# Designing a minibinder against a Bacillus cereus DUF2268 protein

The target is a DUF2268 domain-containing protein from Bacillus cereus, and the sequence shown may be just one domain of it.

Target sequence: MRSAWPKYEEKMEYIIQWEPNLQIIKTYLKEVKELLNCTENMNITVVYFVGAFDENPFVAPTYDGGIALCLPIENGTSESRVMIAHELTHIVHAKTADFSNSWKCTIGSTVLQEGLATQVGKYIVPEHTDEYYIERNEGWFSSCQNVRNKILTGIYPYLHKSSPEYSMKFTFGKGTTNHYREAYFAGWEIVRTLLENGKSFSEIASIQENEIPAYLECVYKETSVSK

The starting binder is a 90-residue minibinder: MSLRIRLSFDGDTVTVTIDGEEFVFDLDDDPNSSEARIDGFLVQIFVLRTGDGNALVLVEFEPENPDDRRRPFQILVELHDGDRVSLVVD

A model of the two together, with the target as the first chain:
């Protein structure tokens, strides 16, 4: 059991000596753009912040209409590479699929977005086991795998829905099998299946936001992914 | 004119206060949402517990009158147990 003070003392020397490493962000952005076939020039502001030691990278709009990639400095090192690749995939995918800033995006859109981002993370930083790219709590990925087909079948009727309640439940809360983050697991499995069947990252990324729910329905039917 | 929003999470309870009007949610109930009309907005509040045991709060503000010059907006906040957050929206 640790008080906050020893934690800050242990990290203080690291925080003082910390220096930004923009090269990894530039390298990964280039790789993600190539994978998703995005030719647009993109101006991304990189913001570093000091968090509560459990903060993740995130993406936010800037005041002037641009995009900020926000990175916690206390996490440091190679563990953040997968998360950086993940968030950069969202940034690029928003251009290739013409995503709106609306909170009314469909469950299907969330599923494909998170599936693509997790699988691109695995492709760019391939040295880890599958759960590393998607899991937030130990044992969650294995538990979802045990009921994989039920998760995929359970989310299917909701793919066209954009209700905030259901979106929050499938993304952050418990879905139809009482697992947290079922949209992430469903997305991972659907995109993995598409890639195994010969689809490219760029083909998947080109599916426009309003077409995603119908596209996923076709994937279920044609590939029998939920079986 | 400013909207004052306060959020707190204590045990199983999330409290959201918007311009003095208080909404209390028990995270063991499902679903947890509320709706109100405040300062010319239709306000919708959605709350749930995340897999890390935190509370996630979404508040959506949509002007009731289509002639209102203010735009729809929303806030999304993740609260750890014991957190208190105060926000001011102009």
């Amino acid at each position: 059991m640790r008080s906050a003070w020893p934690k800050y003392e242990e990290k203080m020397e690291y925080i003082i000596q910390w220096e930004p490493n923009l090269q990894i962000i530039k390298t990964y952005l280039k790789e993600v753009k190539e994978l998703l076939n995005c030719t647009e020039n993109m101006n991304i502001t990189v913001v570093y912040f000091v968090g509560a030691f459990d903060e993740n990278p995130f993406v936010a709009p800037t005041y002037d209409g641009g995009i900020a990639l926000c990175l916690p400095i206390e996490n440091g090192t190679s563990e953040s590479r997968v998360m950086i690749a993940h968030e950069l995939t969202h940034i690029v995918h928003a251009k290739t699929a013409d995503f709106s800033n609306s909170w009314k995006c469909t469950i299907g859109s969330t599923v494909l977005q998170e599936g693509l981002a997790t699988q691109v993370g695995k492709y760019i930083v391939p040295e880890h086991t599958d759960e590393y790219y998607i899991e937030r709590n130990e044992g969650w990925f294995s538990s979802c795998q045990n009921v994989r087909n039920k998760i995929l079948t359970g989310i299917y009727p909701y793919l066209h829905k954009s209700s905030p309640e259901y979106s929050m439940k499938f993304t952050f809360g418990k879905g139809t099998t009482n697992h947290y983050r079922e949209a992430y697991f469903a997305g991972w499995e659907i995109v993995r299946t598409l890639l195994e069947n010969g689809k490219s990252f760029s083909e998947i990324a080109s599916i426009q936001e309003n077409e995603i729910p119908a596209y996923l329905e076709c994937v279920y039917k044609e590939t029998s992914v939920s079986k | 004119m400013s909207l004052r929003i306060r959020l707190s999470f204590d045990g199983d309870t999330v409290t959201v206060t918007i311009d003095g009007e208080e909404f209390v949610f028990d995270l063991d109930d499902d679903p947890n949402s509320s709706e109100a009309r405040i300062d010319g907005f239709l306000v919708q509040i959605f709350v749930l517990r995340t897999g890390d045991g935190n509370a996630l709060v979404l508040v959506e503000f949509e002007p009731e009158n289509p002639d209102d010059r203010r735009r729809p907006f929303q806030i999304l906040v993740e609260l750890h147990d014991g957190d208190r957050v105060s926000l001011v929206v102009d």

The site centres on a helical stretch of the target containing P164, E165, M168 and F172, with W103, N137 and G173 in nearby loops. The binder meets it mainly with strands 5, 6 and 7. All structures and changes in binding described here are predictions, and none has been measured. Each mutant is built on and compared with the running best, which is initially the starting design.

## The strands facing the target helix

What does F46W, on binder strand 5, do to predicted binding? It is expected to make little difference. F46 lies against the target's E165 and M168, while tryptophan keeps M168 and exchanges E165 for P164. The larger ring seems to rearrange the contact without improving it, and F46 stays.

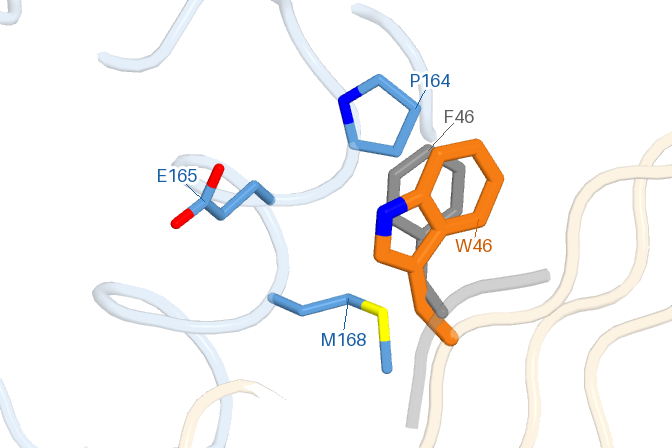
F46W beside target residues P164, E165 and M168, with the old side chain in gray, the new one in orange and the target's residues in blue. Here and below, any dashes link polar atoms that lie close in one sampled model; the discussion ignores those that don't recur across predictions.

How does a mutant combining L58F on strand 6 with L76V on strand 7 fare? The pair is expected to hurt badly and is dropped. Binder L58 normally rests on the target's P164 and M168, whereas L76 has no consistent partner. The mutant cannot be placed reliably on the target, so its contacts offer no explanation, and neither replacement can be blamed individually.

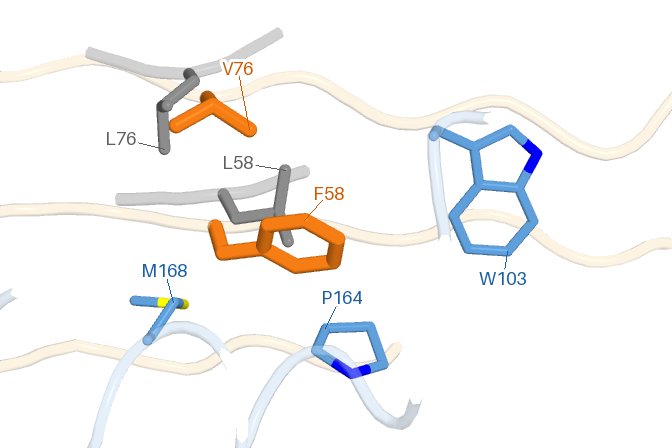
L58F and L76V, shown with target residues W103, P164 and M168.

What follows from Q74D, on strand 7? This replacement is expected to hurt, so glutamine is retained. Q74 leans against the target's W103, and with aspartate the binder's placement becomes uncertain. A shorter, negatively charged side chain may be a poor partner for the tryptophan ring.

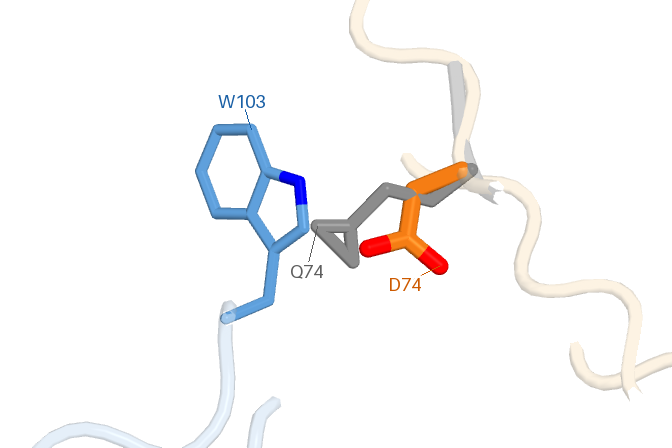
Q74D laid onto the earlier design's pose, with target residue W103.

What happens with L48H, on strand 5? A large loss is predicted: histidine is expected to hurt severely and is discarded. Binder L48 nestles against the target's M168, F172 and G173, but the mutant yields no dependable model of the complex. Burying a polar ring in this largely nonpolar patch would plausibly be costly.

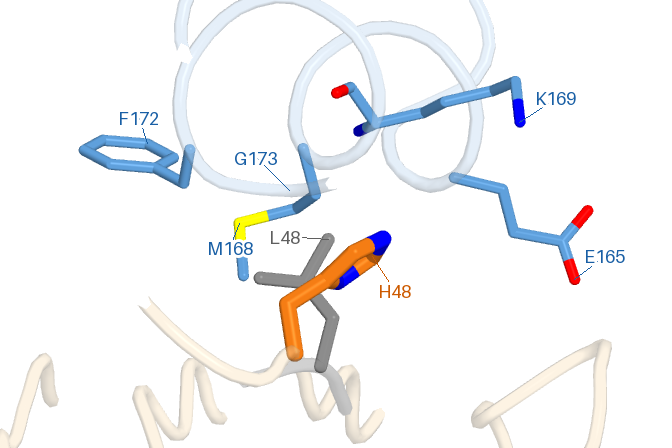
L48H among target residues E165, M168, K169, F172 and G173.

How does L58M, on strand 6, compare? Predicted binding is essentially unchanged. Methionine touches the target's P164 and M168 just as leucine does, suggesting that one medium-sized hydrophobic side chain can stand in for another here. The running best keeps leucine.

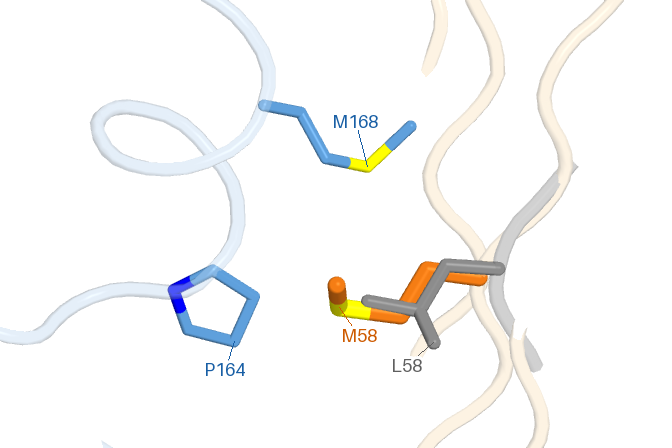
L58M next to target residues P164 and M168.

And L58W, at the same position? It is expected neither to help nor to hurt appreciably, and L58 again stays. Tryptophan preserves the contacts with the target's P164 and M168 and extends to W103 and S167, with no net benefit. Since so large a ring fits, bulk at position 58 alone is an unlikely explanation for the result of L58F with L76V.

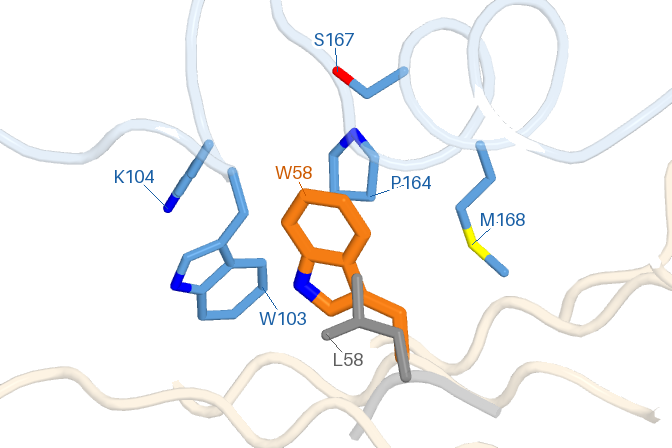
L58W with target residues W103, K104, P164, S167 and M168.

## The binder loops and a neighbouring strand

What is the effect of H80K, in a binder loop? Little change in binding is expected. Histidine only grazes the target's D54, while lysine forms a salt bridge with its E55 and the binder settles in a different position. Exposed charge pairs often gain little because they compete with water, which may apply here. The mutant is not carried forward.

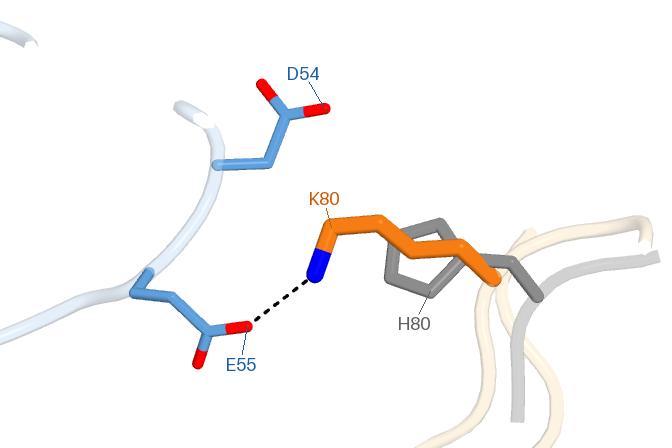
H80K near target residues D54 and E55.

What comes of L56I, on strand 6? It is expected to help, and this mutant becomes the running best. Isoleucine meets the same target residues as leucine, M168 and F172, so the new contacts lie elsewhere. Binder L76 now reaches F172, E78 forms a salt bridge with the target's R136, and H80 rests against its D54. Isoleucine branches close to the backbone and suits strands well, so it may subtly adjust how the sheet sits on the target.

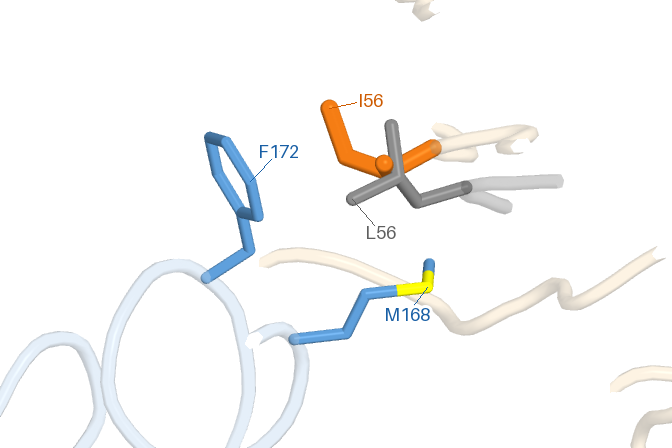
L56I against target residues M168 and F172.

How does G51E, in the loop after strand 5, turn out? Glutamate is expected to help and joins I56 in the running best. Glycine merely brushes the target's N137, F172 and Y180. Glutamate lies along N137 and Y180, hydrogen-bonds to N137 and forms a salt bridge with R181. Binder L48 also picks up the target's K169, although the bridge from E78 to R136 is lost. The long acidic side chain appears to reach polar partners that glycine cannot.

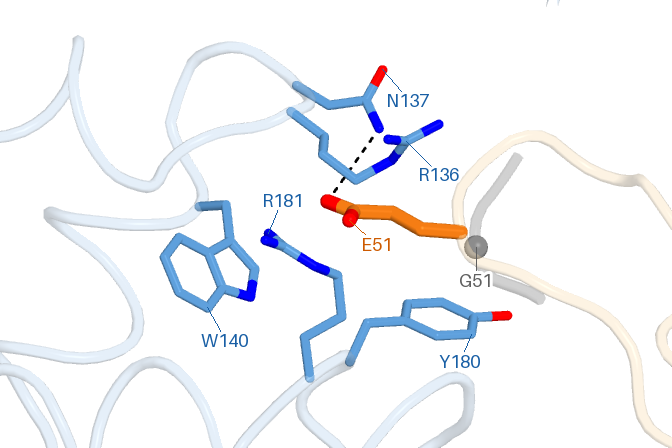
G51E with target residues R136, N137, W140, Y180 and R181.

What about E51L in that loop together with E62W on strand 6? This mutant is expected to hurt greatly, and both replacements are dropped. Leucine cannot supply E51's hydrogen bond to the target's N137 or its salt bridge with R181. Binder E62 makes only glancing contact with the target's W103, and tryptophan adds considerable bulk there. Either change could matter, and without a trustworthy bound arrangement their effects remain unclear.

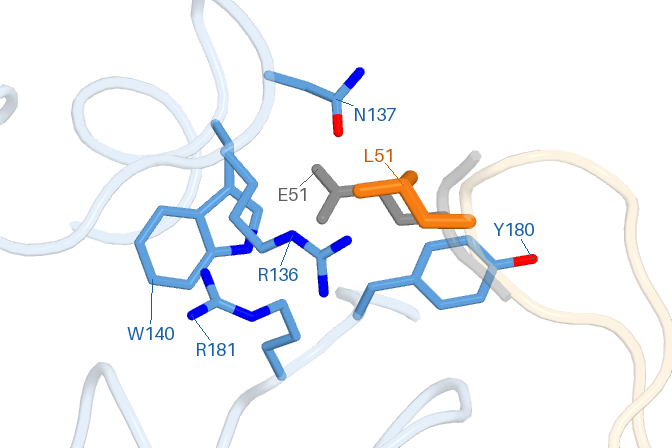
The E51L replacement with target residues R136, N137, W140, Y180 and R181.

## Around the hydrophobic patch

Where does T50M, on strand 5, leave the design? Predicted binding stays about level, so threonine remains. T50 skims the target's F172 and Y180, whereas methionine makes fuller contact with F172. However, binder E51 loses its salt bridge with R181, and D52 its hydrogen bond to N137. The nonpolar gain and polar losses may cancel.

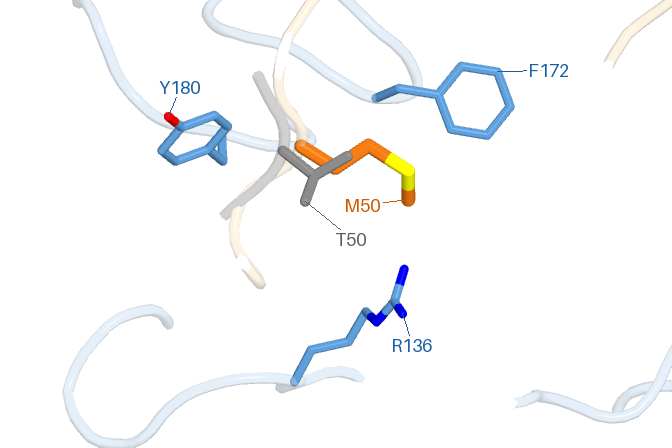
T50M near target residues R136, F172 and Y180.

What does L58G do on strand 6? It is expected to hurt and is set aside. Leucine covers the target's P164 and M168, but glycine retains only a faint touch on M168. Alongside the tolerated methionine and tryptophan, this suggests that the position needs a substantial hydrophobic side chain. Glycine may also loosen the strand.

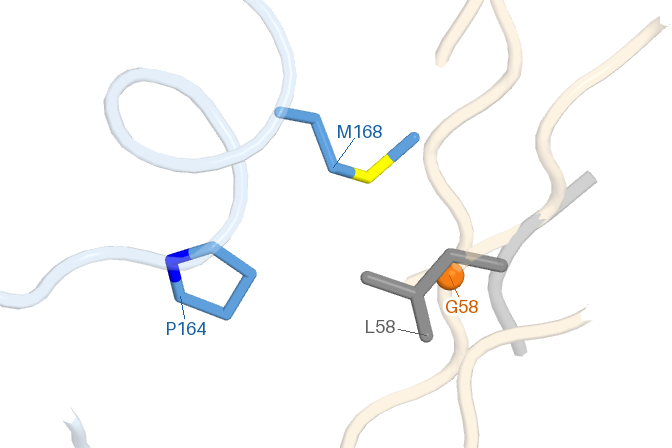
L58G opposite target residues P164 and M168.

How do P31V, in a loop, and T50N, on strand 5, fare together? The combination is expected to help, and both enter the running best. Proline has no lasting contact, whereas valine sits against the target's E165. Asparagine, much like threonine, stays at the fringe of F172 and Y180, and also grazes R136. Binder D29 gains a salt bridge with the target's K174 and E78 regains its bridge with R136, while F46 leaves E165 and L48 leaves K169. Removing proline may let its loop approach the target, but neither replacement is tested alone, so the credit belongs to the pair.

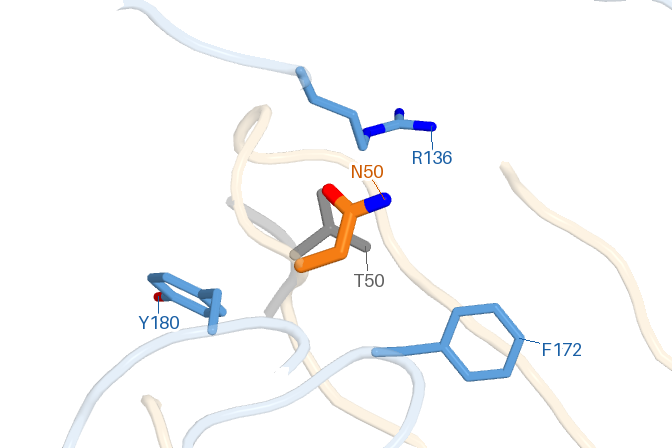
The T50N replacement near target residues R136, F172 and Y180.

What results from the loop replacements D19N and D52F? Together they are expected to have no real effect, and neither is kept. Position 19 has no regular target partner in either form. Binder D52 makes a salt bridge with the target's R136 and a hydrogen bond to N137, while phenylalanine simply lies against both. F46 recovers its contact with E165, but E60 loses W103 and E78 loses its bridge with R136. The ring's contact surface may offset the missing polar bonds.

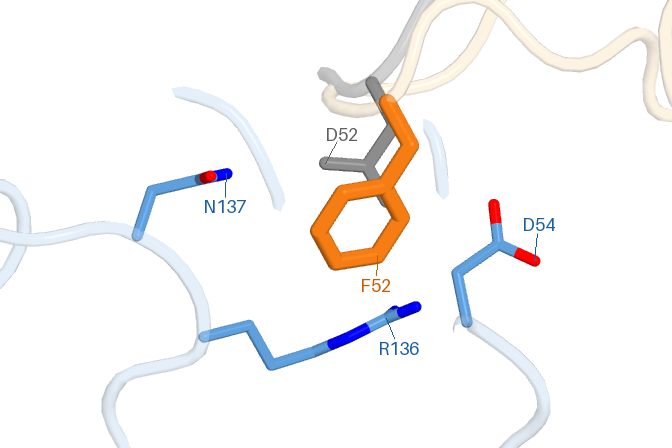
The D52F replacement with target residues D54, R136 and N137.

How does the loop replacement H80R compare? It is expected to leave binding much as it is, so histidine stays. In the running best, H80 hydrogen-bonds to the target's D54. Arginine lies against that aspartate and forms a salt bridge with it, while binder F46 touches E165 again. As with lysine, a charge pair here seems to add little.

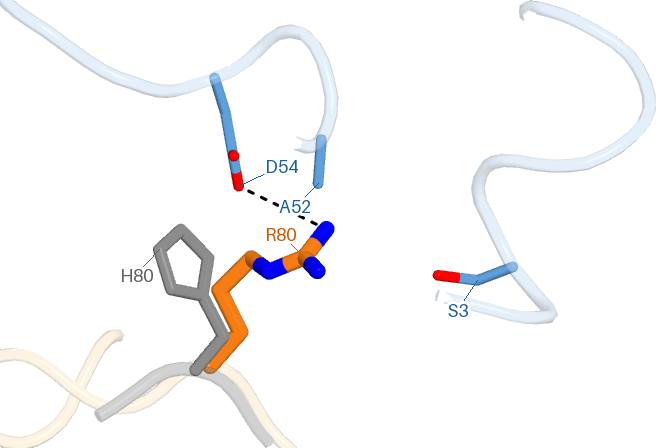
H80R with target residues S3, A52 and D54.

## The whole interface

The best design overall carries P31V, T50N, G51E and L56I. It is predicted to bind far better than the starting design, and its interface is modelled with confidence.

Final sequence: MSLRIRLSFDGDTVTVTIDGEEFVFDLDDDVNSSEARIDGFLVQIFVLRNEDGNAIVLVEFEPENPDDRRRPFQILVELHDGDRVSLVVD

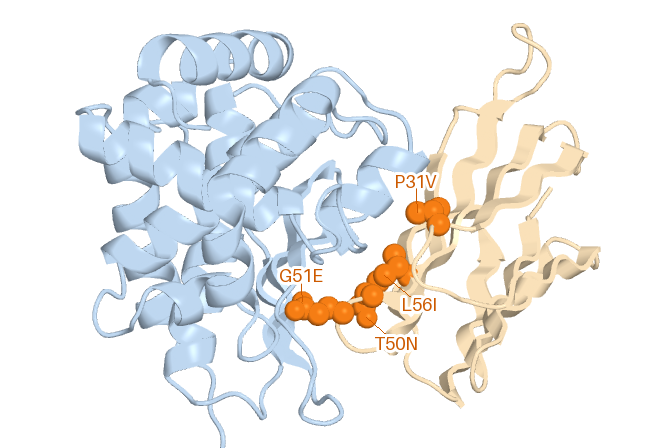
The final complex, with the target in pale blue, the binder in pale orange and the side chains that differ from the start as orange spheres.

The predictions favor a hydrophobic centre, with binder F46, L48, I56, L58 and L76 covering the target's P164, M168 and F172. Position 48 does much better with leucine than histidine, and position 56 prefers isoleucine to leucine. Position 58 accepts leucine, methionine or tryptophan, and extra bulk there or at 46 brings no predicted gain.

Around that centre, they favor glutamate at 51 reaching the target's N137, Y180 and R181, glutamine at 74 beside W103, and V31 combined with N50. Binder D29, D52, E78 and H80 supply further polar contacts, although 52 and 80 tolerate alternatives. The replacements to avoid, on these predictions, are histidine at 48, glycine at 58, aspartate at 74, and the pairs L58F with L76V and E51L with E62W.